# Nanobody variants against a Bacillaceae IDEAL domain-containing protein

Target, an IDEAL domain-containing protein from Bacillaceae: MYEKQYPNEGAVLFNQPEEKSSYGPMAEQVLKEAIFQFQRKKLMEKIDEALAAGNKPLFFKLSAQYNDLLKKYGA

Starting nanobody (numbered sequentially, not by an antibody scheme): QLQLVESGGGLVQAGGSLRLSCTASGSADDMGWFRQGPGKEREFVAYINLKDGSTYYADSVKGRFTISRDNAKNTLYLQMNSLKSEDTAVYYCAANPTRGSYLLVWGKGTRVTVSS

A model of the two together, with the target as the first chain:
């Protein structure tokens, strides 16, 4: 039966589907994607800095890290 | 398309020498060698700029390894001297194709095992 709502702390979830498992994996996937995009952007910034500085050996090393990052996240 | 084929890997005693080769089927601005030891991340070994010939080495191989190329054969070499057990790895040739990109082209790798 329904309980009195507001000011109901913690927002009680009635009739929540048993799909809690699908909710968890989707949230985990969103976080994994956000971490990947952050890491990718940071590495691209380092690569751009190496190129601007004319540091070709560093560029080469960072490019390898970029390849590895893409491979790790299914690219 | 640029393709890289490595050769020259094998089993060698500590203190020994081995020369790796990498033949390229296209043009690149830069080339180099990486290696991946058991349970480790791939690491940089050596670099050469194909236009001006400048080189750069990881500290762990300086004085023992020499990178070079034969322009006529479009082949990159890695001369490895005074080999140690820590040098055991799959060695990968890598190249930066002439057109700018964040992606290197890689060979399949050649295995080097240094036994004590």

All structures and binding outcomes here were computed, and none was tested by experiment.

Round 1. Y102H replaced a binder tyrosine that lay against target M44, I47 and Y66 and hydrogen-bonded to target D48. The predicted verdict was a severely impaired binder. The variant could not be placed on the target with confidence. Histidine is smaller and more polar than tyrosine, and probably covered this hydrophobic patch poorly. The starting design remained the running best.

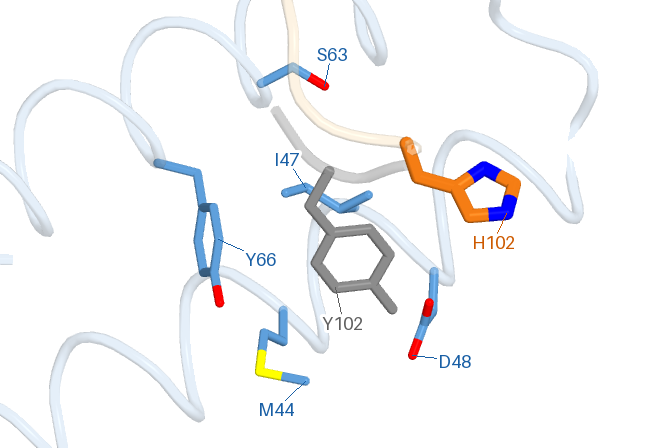
Y102H overlaid on the earlier pose, with the old side chain gray, the new one orange and target M44, I47, D48, S63 and Y66 blue. In every panel, a dashed line is a polar contact in that particular model; the discussion ignores those that don't recur across predictions.

Round 2. D30W put tryptophan in place of a binder aspartate that rested on target F60. The edit was predicted to hinder binding greatly and was dropped. No reliable binding geometry emerged. An indole can pack well with phenylalanine, but here it may have disturbed a loop shape that the aspartate supported.

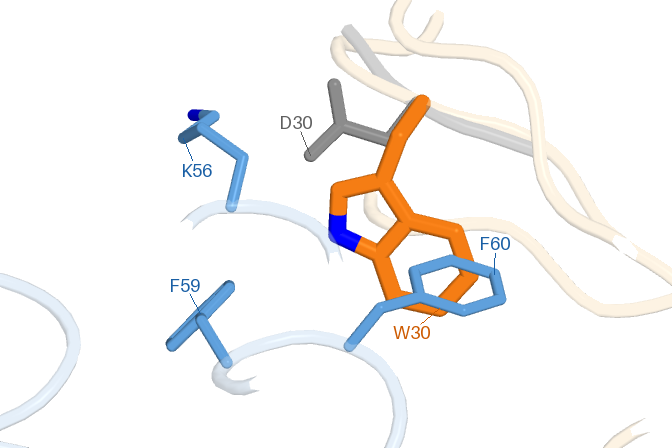
D30W overlaid on the earlier pose, near target K56, F59 and F60.

Round 3. N96F changed a binder asparagine that only grazed target F59 and F60. Carrying it, the modelled complex appeared less stable than the running best, so N96 stayed. The variant's placement was uncertain, leaving no contacts to explain the loss. There may have been too little room for another ring beside the two phenylalanines.

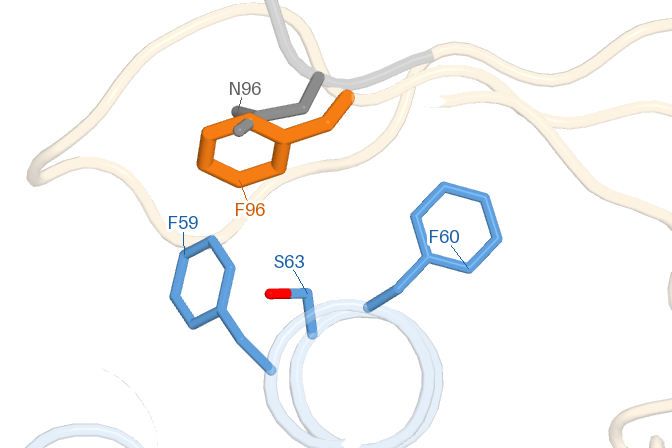
N96F beside target F59, F60 and S63.

Round 4. G32L added a branched side chain where a binder glycine made marginal contact with target F60. The variant was predicted to lose a great deal of affinity and was set aside. It had no dependable docked position. The absence of a side chain at position 32 probably left space that F60 needed.

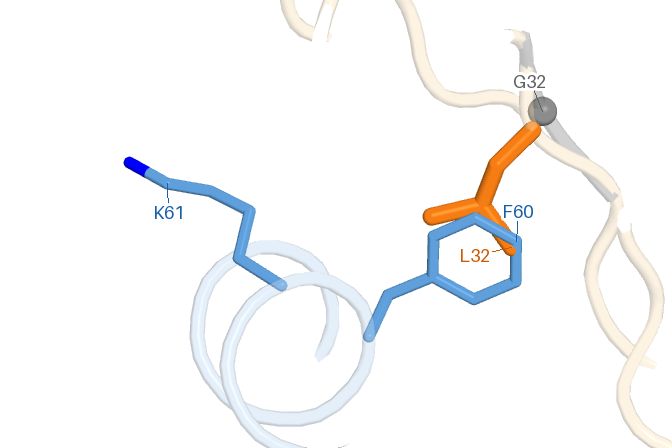
G32L overlaid on the earlier pose, near target F60 and K61.

Round 5. Y56D exchanged a binder tyrosine lying against target P57 for aspartate. With this edit, the binder was expected to hold the target more tightly, and the variant became the running best. D56 formed a salt bridge with target K61, which plausibly outweighed the lost contact with proline. Elsewhere, binder N96 gained packing against target F60 while binder A94 lost it, and binder Y102 gained a backbone hydrogen bond with target S63.

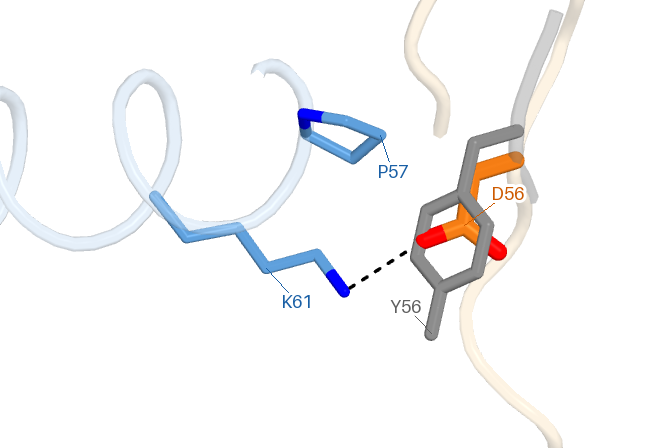
Y56D beside target P57 and K61.

Round 6. Y102K replaced the binder tyrosine that now touched target M44, I47, F59 and Y66 and had the backbone bond with S63. The computed effect on binding was strongly detrimental, and Y102 was retained. Lysine kept I47 and the backbone bond and formed a salt bridge with target D48, but gave up M44, F59 and Y66. Binder L103 also picked up target L70, while binder N96 lost its packing on F60. The charge pair apparently could not replace the ring's broad hydrophobic coverage.

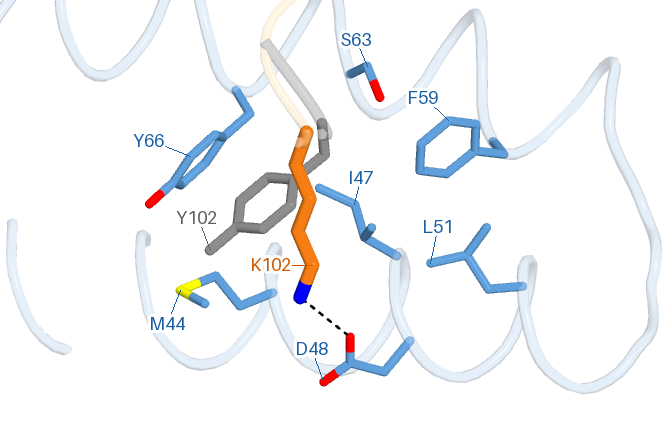
Y102K among target M44, I47, D48, F59, S63 and Y66.

Round 7. D30S put a small, neutral serine in place of the binder aspartate that contacted target F60. The verdict from the prediction was a much weaker binder, and the edit was discarded. No trustworthy complex was obtained. Since serine fared as poorly as tryptophan, bulk alone was an unlikely explanation, and the carboxylate itself may have mattered.

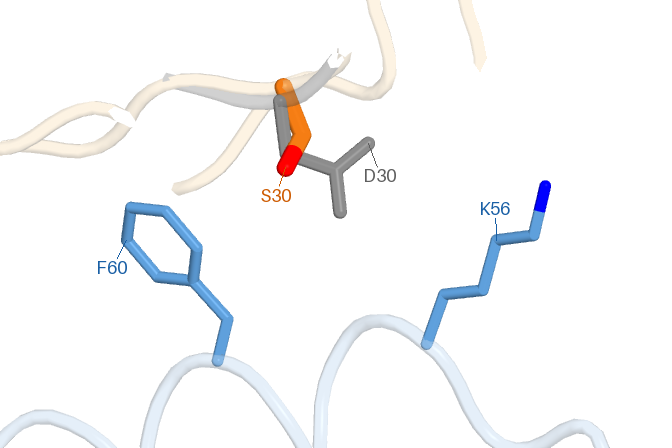
D30S overlaid on the earlier pose, near target K56 and F60.

Round 8. L104Y enlarged a binder leucine that sat against target F60, S63 and A64 and made a backbone hydrogen bond with target N67. It was predicted to hinder binding severely, and the leucine stayed. The variant's position on the target was unresolved. A long, flat ring with a hydroxyl probably fitted this helix face less well than compact leucine.

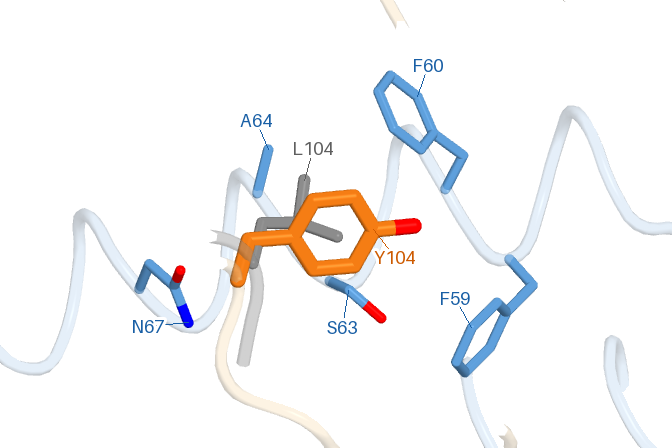
L104Y beside target F59, F60, S63, A64 and N67.

Round 9. Y47R replaced a binder tyrosine that spanned target K56, P57 and F60. The computed complex appeared less stable than the running best, and the edit was not kept. Arginine reached the same three residues. Binder N96 shifted from target F60 to F59, and binder F44 and L103 gained contacts with target F60 and L70, respectively. These contacts did not readily explain the loss, though a positive charge near K56 and the missing aromatic ring were both possible costs.

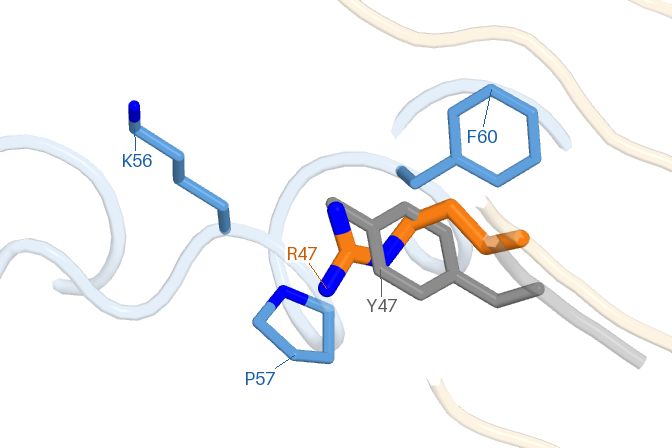
Y47R beside target K56, P57 and F60.

Round 10. G32Y placed an aromatic side chain at the binder glycine that just brushed target F60. The variant lost much of its predicted affinity and was rejected. No well-defined binding mode was found. As with leucine, the likely trouble was crowding where the binder approached F60.

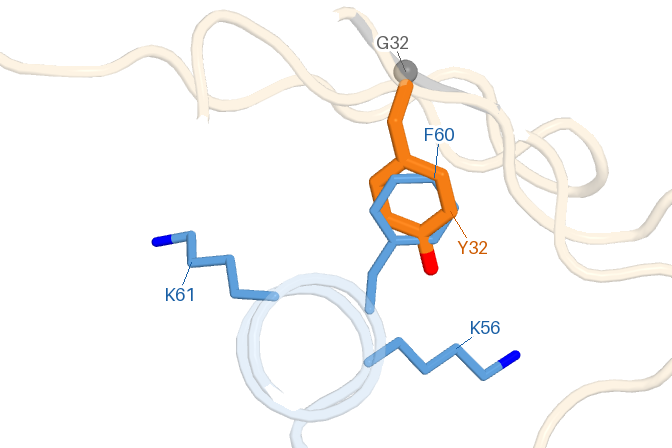
G32Y overlaid on the earlier pose, near target K56, F60 and K61.

Round 11. D30P substituted proline for the binder aspartate next to target F60. The resulting binder was expected to bind far more loosely, so D30 was kept. Its docking was too uncertain to interpret. Proline restricts the backbone, but all three replacements here removed the carboxylate, which suggested a role for that group in shaping the loop or complementing nearby target K56.

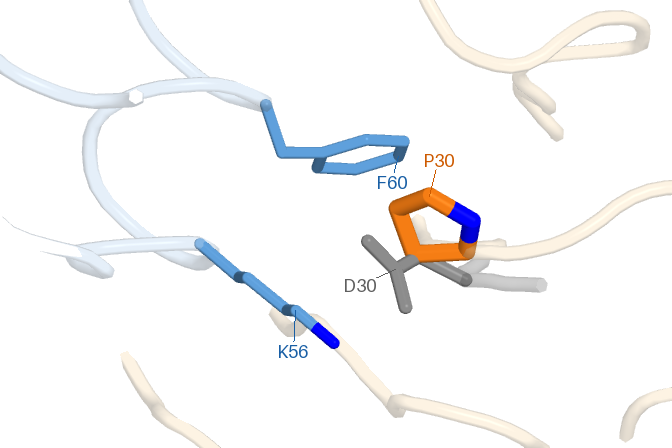
D30P beside target K56 and F60.

Round 12. N49D gave a negative charge to a binder position that had scarcely reached target K56. The predicted effect on binding was favorable, and the edit joined Y56D in the running best. D49 packed against K56 and formed a salt bridge with it. Aspartate is nearly the same size as asparagine, so it probably added attraction without demanding space. Binder R99 now also lay close to the like-charged K56, and the backbone bond of binder Y102 moved from target S63 to N67.

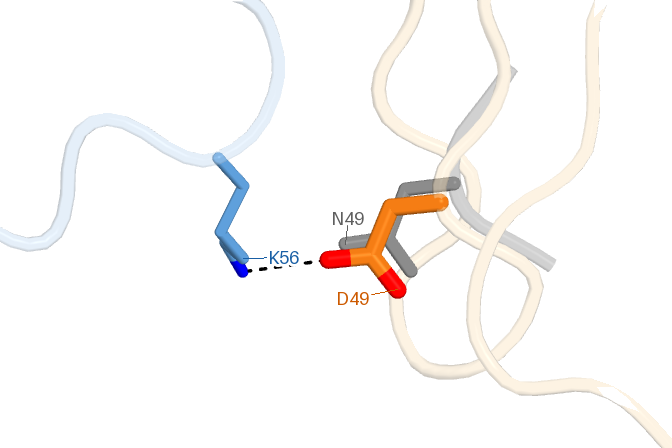
N49D beside target K56.

Round 13. Y47P removed the binder ring that covered target K56, P57 and F60. The computed verdict was a badly impaired binder, and the running best was unchanged. The variant had no reliable placement. Proline could have distorted the framework strand, and, like arginine, it lacked the aromatic face that this site seemed to prefer.

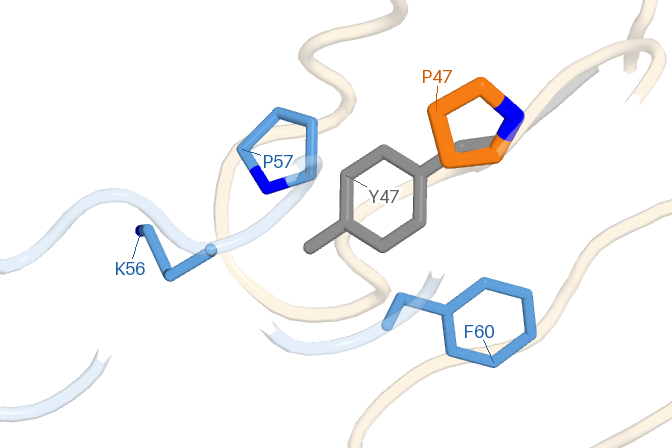
Y47P overlaid on the earlier pose, near target K56, P57 and F60.

Round 14. Y102K was tried again, now alongside N49D, with the binder tyrosine contacting target M44, I47 and Y66 and sharing a backbone bond with N67. The edit was predicted to hinder binding sharply and was dropped. This time no credible arrangement of the complex emerged. The added salt bridge elsewhere had apparently not made the ring dispensable.

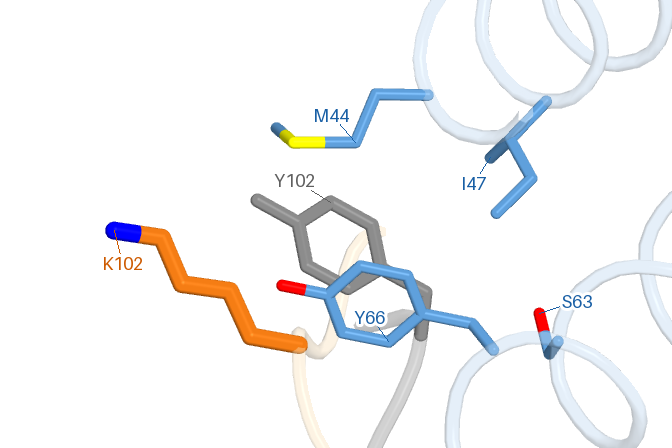
Y102K overlaid on the earlier pose, near target M44, I47, S63 and Y66.

Round 15. R99W replaced a binder arginine that pressed against target K56, bringing two positive charges together. The variant gained predicted affinity and became the running best, with Y56D and N49D retained. W99 kept contact with K56 and extended across target L51, G54 and F59. The edit likely both relieved repulsion and buried hydrophobic surface, although this round could not separate the two effects.

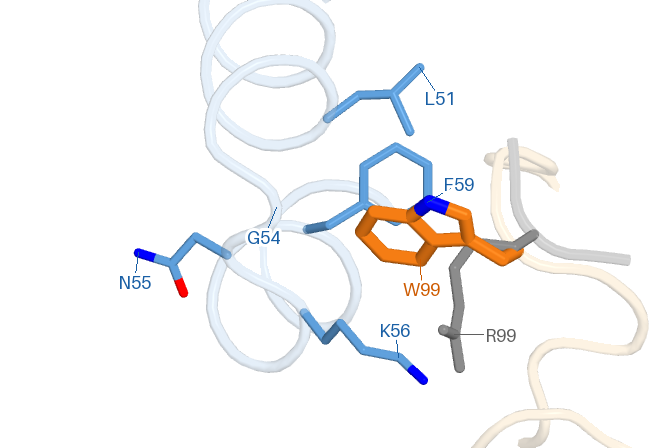
R99W beside target L51, G54, N55, K56 and F59.

Round 16. A94F enlarged a binder alanine that by then only skimmed target F60. The modelled complex appeared far less stable than the running best, and alanine stayed. F94 did pack against F60, binder D30 gained a salt bridge with target K56, and binder Y102 gained hydrogen bonds with target D48 and S63. However, binder F44 and D56 lost their packing and salt bridge with target K61, and binder N96 came away from F60. The ring seemed to have made its own contact by displacing its neighbors'.

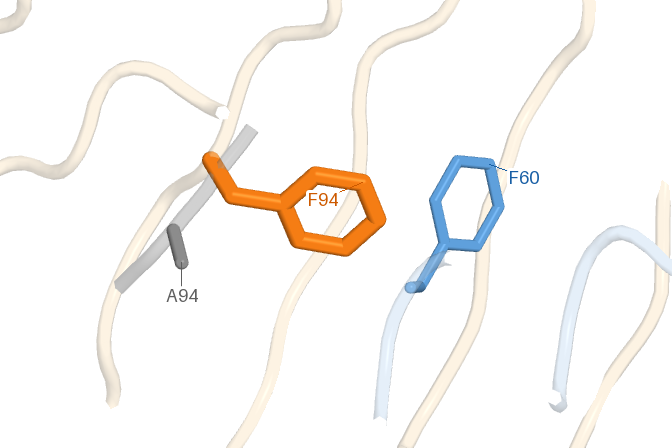
A94F beside target F60.

Round 17. G32W introduced the largest side chain at the binder glycine on the edge of target F60. The variant suffered a large loss of predicted affinity and was not carried forward. It could not be docked with any certainty. Together with leucine and tyrosine, this suggested that position 32 had no room for bulk, whether aliphatic or aromatic.

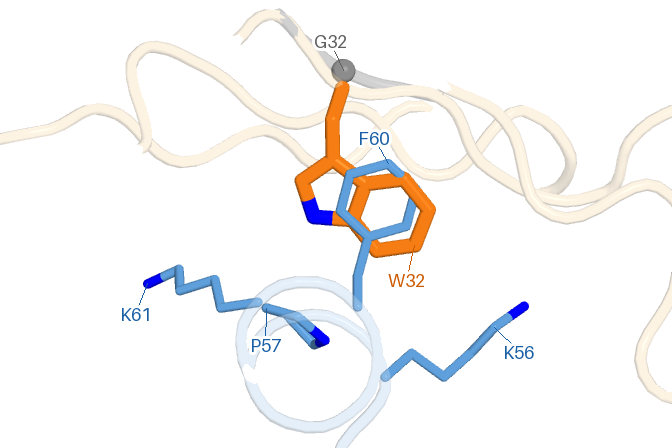
G32W overlaid on the earlier pose, near target K56, P57, F60 and K61.

Round 18. L104Y was repeated with N49D and R99W present, the binder leucine still touching target F60, S63 and A64 and sharing a backbone bond with N67. The binder was predicted to bind much more loosely, and the edit was rejected. Y104 kept the packing partners and hydrogen-bonded to the backbone of F60, while binder Y102 gained a bond to target D48. Yet binder positions 104 and 106 both lost their hydrogen bonds with N67, suggesting that the larger ring nudged this segment out of line with the helix.

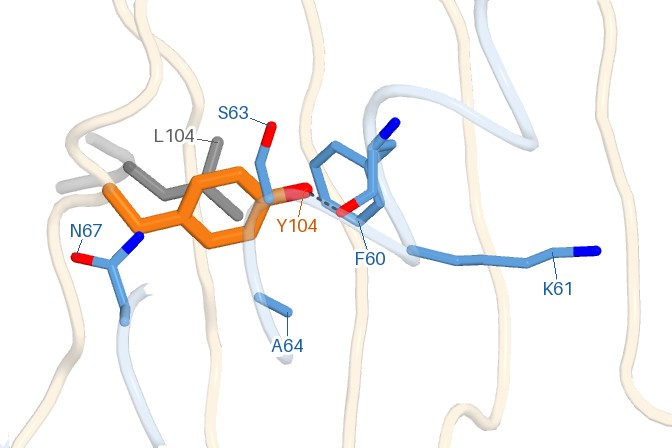
L104Y beside target F60, K61, S63, A64 and N67.

The best design overall carried N49D, Y56D and R99W. It was predicted to bind far better than the start, with moderate confidence in the modelled interface.

Final sequence: QLQLVESGGGLVQAGGSLRLSCTASGSADDMGWFRQGPGKEREFVAYIDLKDGSTDYADSVKGRFTISRDNAKNTLYLQMNSLKSEDTAVYYCAANPTWGSYLLVWGKGTRVTVSS

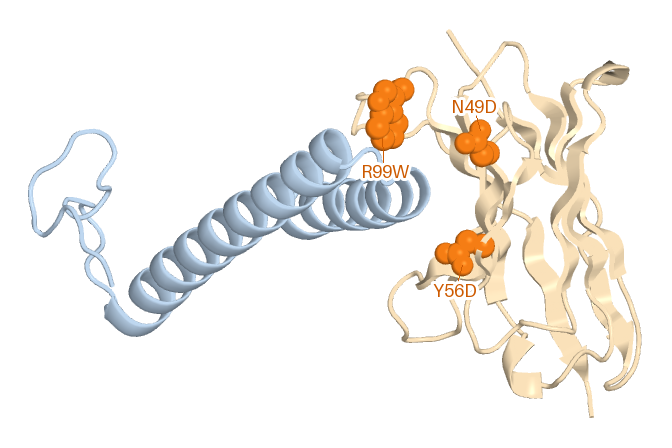
The whole final complex, with the target pale blue, the binder pale orange and the side chains changed by N49D, Y56D and R99W as orange spheres.

The predictions favored a binder that fitted closely around target F60 without crowding it. Binder D30, F34, Y47, N96 and L104 lined that ring. Among the side chains tried, aspartate was preferred at 30, aromatic tyrosine at 47, asparagine at 96 and compact leucine at 104, with small residues at neighboring 32 and 94. Large aromatics also suited two other patches, with binder Y102 on target M44, I47 and Y66, and binder W99 on target L51, G54, K56 and F59.

The predictions also favored acidic partners for the target's lysines, pairing binder D49 with target K56 and binder D56 with target K61. The final model showed further salt bridges from binder D29 to target K56 and binder R42 to target D68, though neither position was edited, and hydrogen bonds from binder Y102, L104 and W106 to target N67. The changes to avoid, by the same predictions, were added bulk around target F60, positive charge near target K56, and loss of the binder's D30 carboxylate or its rings at 47 and 102.